Scientist: The target is a DUF4783 domain-containing protein from a Bacteroidia bacterium.

Target sequence: MKHLSSFTKCSALFALLMLANLSFALAQPNAKVENAFAAGDAAELALLFNSTVEIRILDEENVYAKQQAAVVLDTFFRKYSPSSFSVQHRNNRDNNSFIIGTLQCQSDSFRVSIFLKDSNATQKITQISISKAANF

Starting nanobody, numbered sequentially rather than by an antibody scheme: EVQLVESGGGLVQAGGSLGLSCSASGLTSPLIEMGWYRQAPGKQREFVARIVEGGYKDYADTVKGRFTISRDNAKNTVYLQMNSLKPEDTAVYYCSSFDDDDDEYWGQGTLVTVSS

Predicted starting complex, target first:
Amino acid sequence: MKHLSSFTKCSALFALLMLANLSFALAQPNAKVENAFAAGDAAELALLFNSTVEIRILDEENVYAKQQAAVVLDTFFRKYSPSSFSVQHRNNRDNNSFIIGTLQCQSDSFRVSIFLKDSNATQKITQISISKAANF
Amino acid sequence: EVQLVESGGGLVQAGGSLGLSCSASGLTSPLIEMGWYRQAPGKQREFVARIVEGGYKDYADTVKGRFTISRDNAKNTVYLQMNSLKPEDTAVYYCSSFDDDDDEYWGQGTLVTVSS
């Protein structure tokens, strides 16, 4: 066995460990949620859904199974075409977290509230609320 | 000046019910969260319940199924309905809030005493 191939295996293991740490940091649920909203990516959000998700869009509120929740959000994103998501509040305490921000779309902006609950070292989206950002 | 004022505290027998309210005045920004914390003598303040913009409600495990939080946005008032009260619910209950500028506010508290 050559010494160079042993050194190469050790370097690859170290790089794998560094990539795993970076991937874990970039994959934190809050960052994934924020990026998915900015991109209008309902499939990415669905990876974080609880088995049921309560969704309020404007004045319509329902509880959906995970797959139907993704369809509901995809329909919303297709209608409004998000361009950016600006976070105003984050809170991570008491085994719960929420994100509140403004979703900028082509001709509208929306106030979005996303709620996550800790479950066995992961966070799952349990509720999303979307309302118009500037109403009387 | 923003003020949170709690009311509804008092003495109640175990198994009884009590309703708390907390009204906010002097606001310069919308409130995004209102909630309740409590502190028993000799203990640290602990989370009880919160209601967040969009209607999301969250409860401490020790009060789930017994306490209900609600909010009247027009009155900037949060309510805590406490049912099936236990002596261990005895505490000073504090109203808390965050506004849209990340400013945190606290009330002065209202005493709830549950006798056995």
């Amino acid at each position: 066995m050559k010494h160079l191939s042993s050194f190469t295996k050790c370097s690859a293991l170290f790089a794998l460990l560094m990539l795993a740490n970076l991937s874990f940091a970039l994959a934190q649920p809050n960052a994934k949620v924020e990026n998915a909203f900015a991109a209008g990516d309902a499939a990415e959000l669905a990876l974080l859904f609880n088995s049921t998700v309560e969704i309020r869009i404007l004045d319509e509120e329902n509880v959906y199974a995970k797959q139907q929740a993704a369809v509901v959000l995809d329909t919303f994103f297709r209608k409004y075409s998000p361009s950016s998501f600006s976070v105003q509040h984050r809170n991570n305490r008491d085994n719960n977290s929420f994100i509140i921000g403004t979703l900028q779309c082509q001709s509208d902006s929306f106030r979005v509230s996303i709620f996550l609950k800790d479950s066995n070292a992961t966070q799952k989206i349990t509720q999303i609320s979307i309302s118009k950002a500037a109403n009387f | 000046e923003v003020q949170l004022v709690e009311s509804g505290g008092g003495l109640v027998q175990a198994g009884g019910s009590l309703g708390l309210s907390c009204s906010a005045s002097g606001l310069t920004s919308p409130l995004i969260e209102m909630g309740w914390y409590r502190q028993a003598p000799g203990k640290q303040r602990e989370f009880v319940a919160r209601i967040v913009e969009g209607g999301y409600k969250d409860y401490a495990d020790t009060v789930k199924g017994r306490f209900t939080i609600s909010r009247d946005n027009a009155k900037n008032t949060v309510y805590l309905q406490m049912n099936s009260l236990k002596p261990e619910d005895t505490a000073v209950y504090y109203c808390s809030s965050f506004d849209d500028d990340d400013d945190e506010y606290w009330g002065q508290g209202t005493l709830v005493t549950v006798s056995s």

Colleague: All the structures and outcomes here are computed predictions, not measurements.

Scientist: The first trial makes G54W in the binder's CDR2 and D99N in CDR3. G54's backbone hydrogen-bonds to target Q127, and D99 grazes target H89. Is the predicted effect on affinity positive, negative or null?

Colleague: Negative, with no reliable pose, so the starting design remains the running best. Tryptophan may be too bulky where glycine lies against the target, though D99N could contribute.

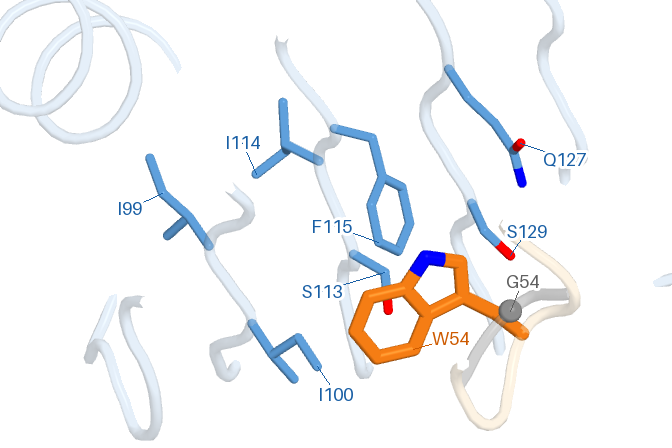
G54W laid onto the earlier pose near target F115, Q127 and S129, with the old side chain gray, the new one orange and target residues blue. Each close-up shows one of several predicted models, with close polar atoms joined by dashes; the discussion ignores those that don't recur across predictions.

Scientist: Next come V52I, Y56F and F98L. V52 rests on target F98 and F115, Y56 on target F115 and Q127, and the binder's F98 on target R93. Which is predicted to bind more strongly, variant or running best?

Colleague: The variant, so all three edits carry forward. I52 keeps valine's partners, L98 has no stable contact, and F56 spreads over target S113 to F115 and Q127 to S129. Shedding the hydroxyl may let the ring settle against these strands, perhaps outweighing the lost salt bridges from binder R50 and D58.

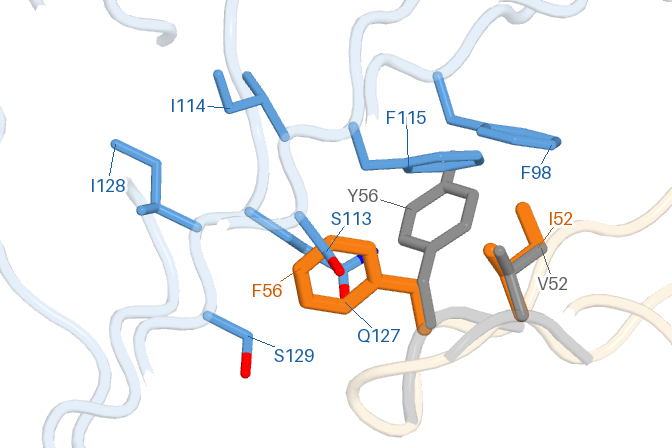
Y56F and V52I beside target F98, F115 and Q127 to S129.

Scientist: What about E33H in CDR1, with G54D and F56Y? E33 forms a salt bridge with target R93, G54's backbone now bonds to target R56, and F56 covers those strands. Is the set predicted to be beneficial?

Colleague: No, strongly detrimental, and no dependable pose emerges. Removing a charge pair, crowding the glycine site and restoring the hydroxyl are all possible causes.

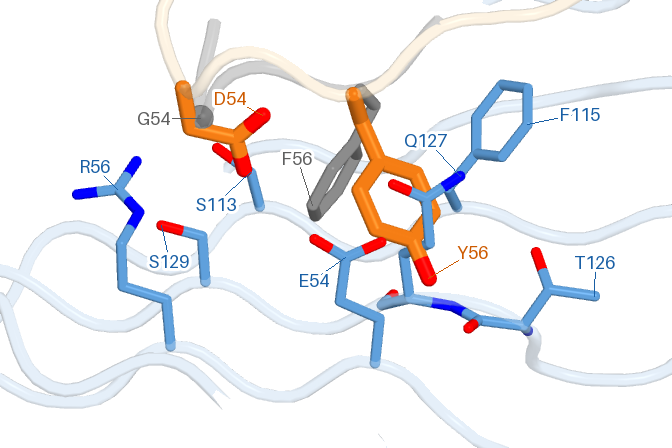
F56Y and G54D laid onto the earlier pose near target E54, R56, F115 and Q127.

Scientist: Take I52S and E104Y. I52 lies against target F98 and F115, while E104 in CDR3 has no lasting contact. Does predicted affinity rise or fall?

Colleague: It falls sharply, and the placement is uncertain. Serine is probably too small to cover those aromatic rings, although the tyrosine's effect can't be separated out.

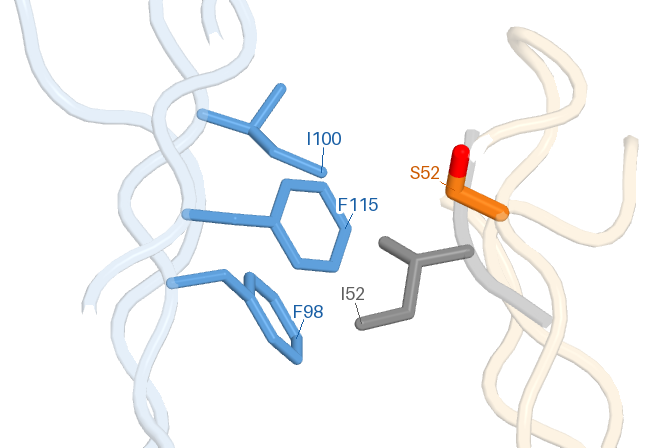
I52S beside target F98, I100 and F115.

Scientist: Now E53N and E104Q. E53 pairs with target R111 and touches target I100 and F136, while E104 is still free. Is modelled binding tighter or looser?

Colleague: Looser. N53 hydrogen-bonds to target R111, S113 and the N135 backbone, and Q104 just reaches target R93. Neutral hydrogen bonds may be a poor substitute for the salt bridge.

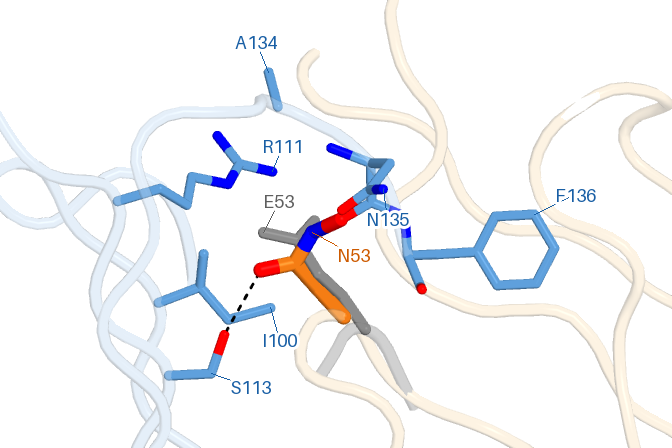
E53N among target R111, S113, N135 and F136.

Scientist: E53D keeps the charge facing target R111, and comes with F56V, replacing the ring that spans the target's strands. Is that a predicted improvement or regression?

Colleague: A regression. D53 retains the salt bridge but leaves target I100 and F136, and V56 touches only target F115 and Q127. Both side chains are shorter, so lost packing is a plausible cause.

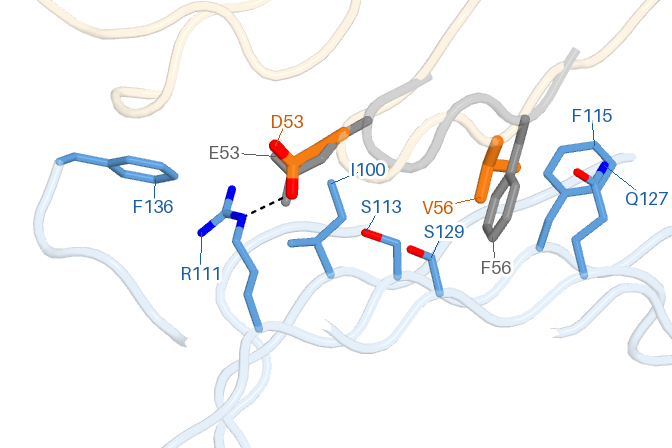
F56V and E53D near target R111, S113, F115 and Q127.

Scientist: Then I32V with F56Y. I32 sits on target H89 and I100, and F56 still lies across the strands. Which way does predicted affinity move?

Colleague: Down. V32 loses target I100, and Y56 retreats to target F115 and Q127, as in the starting design. That suggests phenylalanine fits better, though the smaller valine may cost something too.

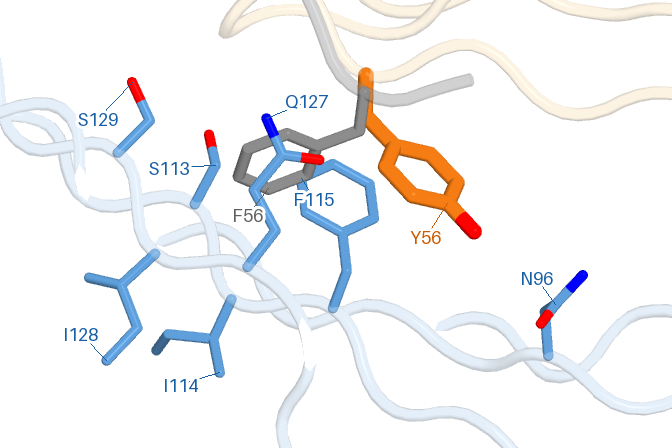
F56Y against target S113 to F115 and Q127 to S129.

Scientist: D99H and D103N both lie in CDR3. D99 only brushes target H89, and D103 has no steady partner. How does the variant rank against the running best?

Colleague: It is predicted to bind more strongly, and both edits stay. Their own contacts are unchanged and don't explain the gain. Elsewhere, binder L31, M34 and I51 now pack against target F136, so removing two negative charges may act indirectly.

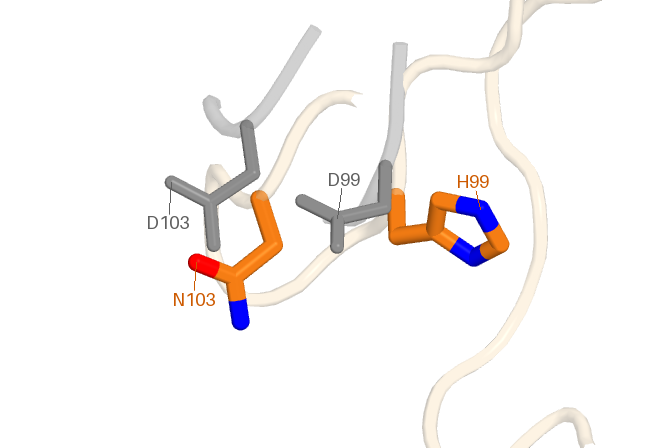
D99H and D103N, with no target residue close enough to draw.

Scientist: Consider E33M and D102Q. E33 pairs with target R93, and D102 hydrogen-bonds to target H89. Do the predictions call this beneficial?

Colleague: No, detrimental. M33 rests on target F98, Q102 skims target Q88 and H89, and binder I52 loses target F98. Giving up polar bonds probably costs more than methionine's packing returns.

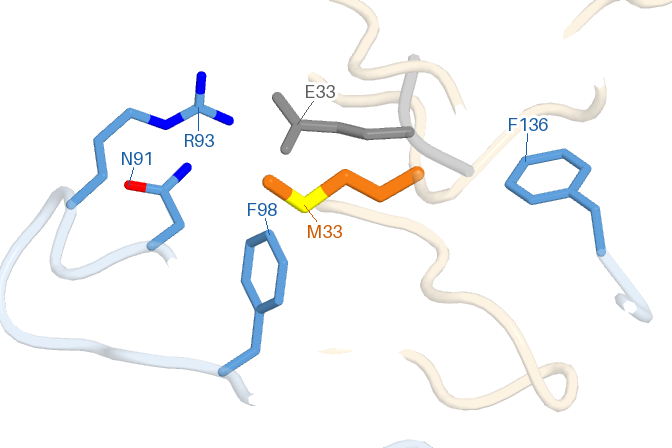
E33M near target N91, R93 and F98.

Scientist: Next are I32E and E53K. I32 packs against target H89 and I100, while E53 pairs with target R111 and bonds to target S113. Is affinity expected to be gained or lost?

Colleague: Lost by a wide margin, with no trustworthy pose. Lysine would put like charge beside target R111, and glutamate would bring charge against hydrophobic target I100. Either could be enough.

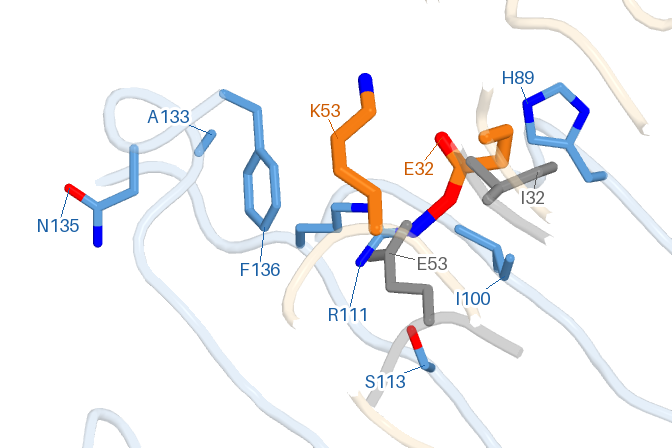
E53K and I32E near target H89, I100, R111 and S113.

Scientist: And E53Y with F56I, replacing the partner of target R111 and the ring over target F115 and Q127 to S129? Tighter or looser in the prediction?

Colleague: Much looser, and the binder has no clear placement. Tyrosine can't supply the salt bridge, and branched isoleucine probably can't reproduce the ring's flat contact.

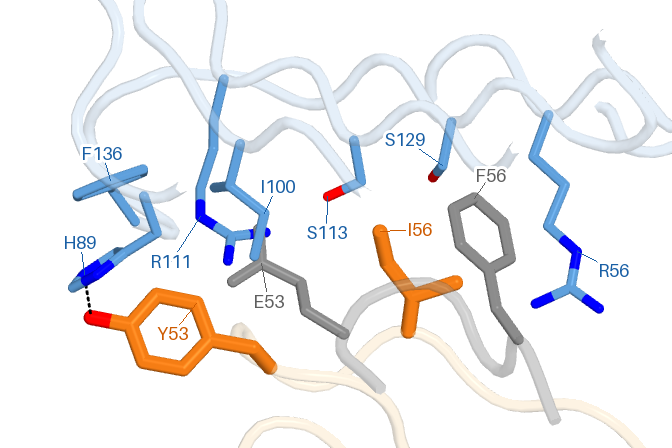
E53Y and F56I near target R56, R111, S113 and S129.

Scientist: Now L31Y and I52R. L31 touches target F136, and I52 touches target F98 and F115. Do the predictions show an improvement or a regression?

Colleague: An improvement, and this becomes the running best. Y31 has no steady contact, but R52 hydrogen-bonds to target N96 and Q127 while still packing on target F115. Arginine's long stem and polar tip seem suited to this mixed surface. The pose also shifts, with binder E33 trading target R93 for N96, so the gain may not be purely local.

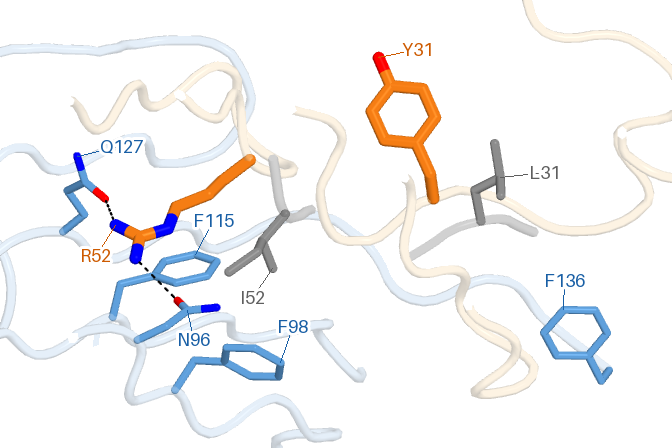
I52R and L31Y with target N96, F98, F115, Q127 and F136.

Scientist: The next trial combines E33M, R52I and D102Q. E33 bonds to target N96 and touches target F98, R52 bonds to target N96 and Q127, and D102 to target H89. What is the predicted effect?

Colleague: Strongly negative. M33 packs on target F98, I52 on target F115, and Q102 still bonds to target H89. The vanished hydrogen bonds to target N96 and Q127 are the likeliest cause.

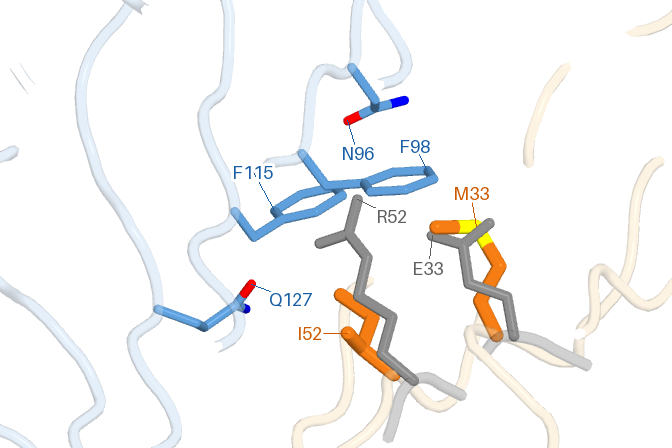
R52I and E33M near target N96, F98, F115 and Q127.

Scientist: Suppose R52 stays, with I32V and E33M. I32 now contacts target H89, F98 and I100, and E33 bonds to target N96. Which design is predicted to be stronger?

Colleague: The running best, by far. The pose moves, V32 exchanges target H89 for F115, and M33 lies on target R93, F98 and F115. Neither M33 nor R52 bonds to target N96, which again suggests that extra hydrophobic contact can't replace those bonds.

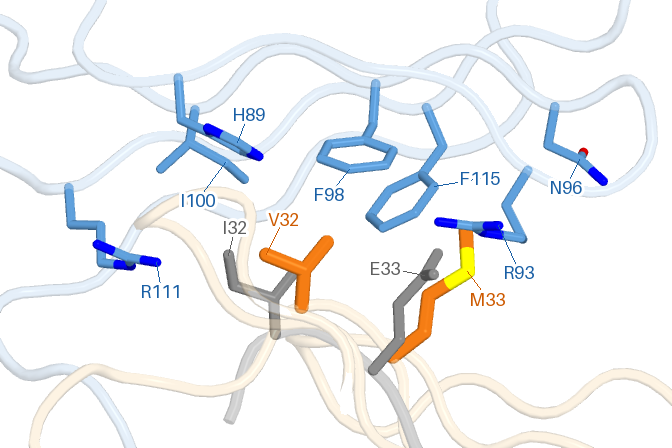
I32V and E33M among target H89, R93, N96, F98 and F115.

Scientist: What of I32N, L98E and D100E? I32 has those same partners, L98 now touches target F98, and D100 bonds to target H89 and pairs with target R111. Is the set expected to help?

Colleague: No, it is very detrimental. E98 gains a bond to target N91 and a salt bridge to target R93, but N32 leaves target H89. E100 loses the salt bridge to target R111 and its backbone bond to target H89. Aspartate's shorter reach may suit that site, and asparagine may sit poorly on hydrophobic neighbors.

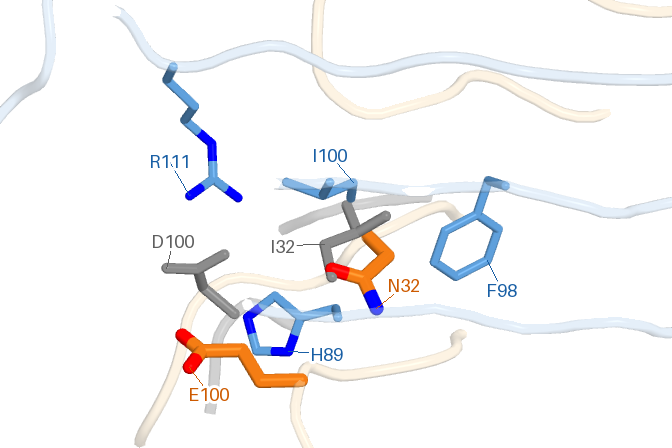
I32N and D100E near target H89, F98, I100 and R111.

Scientist: Then R50N and E104Y. R50 leans on target N96, and E104 grazes target R93. Does the variant gain or lose predicted affinity?

Colleague: It loses a great deal, even though Y104 hydrogen-bonds to target N91 and R93. N50 has no stable contact, and binder E33 comes off target F98. R50 may help hold this region together, but the contacts only partly explain so large a drop.

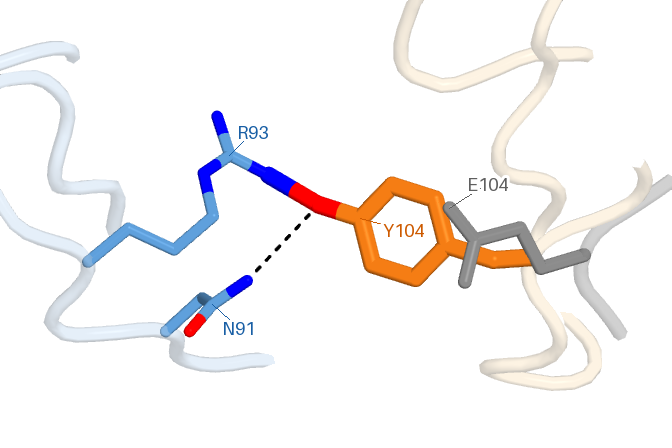
E104Y beside target N91 and R93.

Scientist: R52P, G54E and F56L all fall in CDR2. R52 bonds to target N96 and Q127, G54 skims target R56, E61 and S129, and F56 covers target E54, F115 and Q127 to S129. Is binding modelled as tighter or looser?

Colleague: Far looser, with no credible pose. Proline can't make arginine's bonds, glutamate adds bulk and charge near target E61, and leucine lacks the flat ring. Any of these could be responsible.

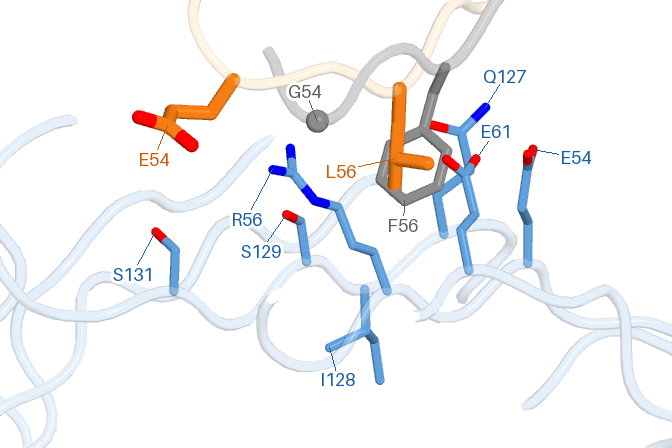
F56L and G54E near target E54, R56, E61 and Q127 to S129.

Scientist: Take Y31V and D102Q. Y31 has no steady partner, and D102 hydrogen-bonds to target H89. Improvement or regression in predicted binding?

Colleague: An improvement, so both are kept. Q102 only brushes target Q88 and H89, but V31 packs against target F136, as do binder M34 and I51, and binder P30 meets target A134. A smaller residue at 31 may let the target's tail settle in, though neither edit is tested alone.

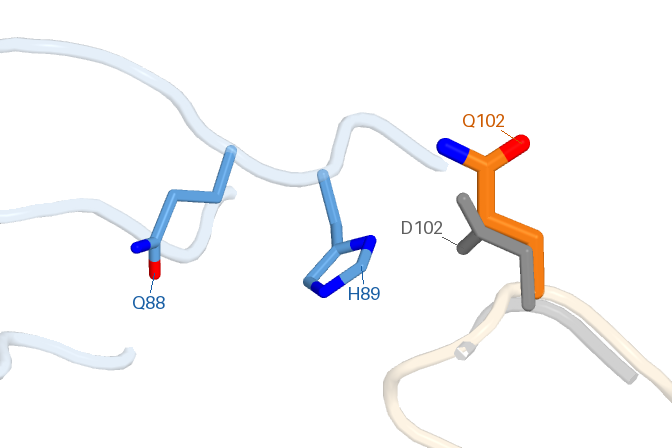
D102Q beside target Q88 and H89.

Scientist: Which design is best overall?

Colleague: That last variant, which has a confidently modelled interface and is predicted to bind far better than the start. It carries L31V, V52R, Y56F, F98L, D99H, D102Q and D103N.

Final sequence: EVQLVESGGGLVQAGGSLGLSCSASGLTSPVIEMGWYRQAPGKQREFVARIREGGFKDYADTVKGRFTISRDNAKNTVYLQMNSLKPEDTAVYYCSSLHDDQNEYWGQGTLVTVSS

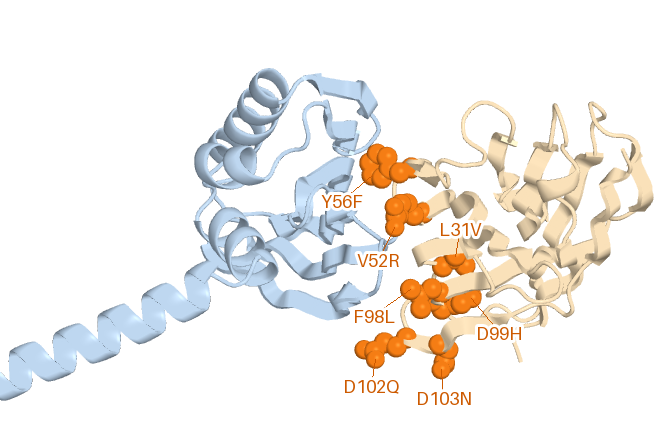
The final complex, with the target pale blue, the binder pale orange and side chains that differ from the start as orange spheres.

Scientist: So what does this target want from a binder?

Colleague: The predictions favor hydrophobic packing framed by well-placed polar groups, mostly from CDR1 and CDR2. Phenylalanine at binder position 56 covers target F115 and Q127 to S129, isoleucine at 32 covers target H89, F98 and I100, and V31, M34 and I51 gather around target F136. Binder R52 bonds to target N96 and Q127, with E33 and R50 also meeting N96. Binder E53 and D100 supply negative charge for target R111, and glycine at 54 lets the backbone approach closely.

Every trial changes several residues, so individual preferences are inferences. With that caution, the predictions argue against adding a side chain at 54, removing or reversing the charge at 53, lengthening D100, shrinking I32 or making it polar, putting methionine at 33, and replacing F56 with tyrosine or an aliphatic residue.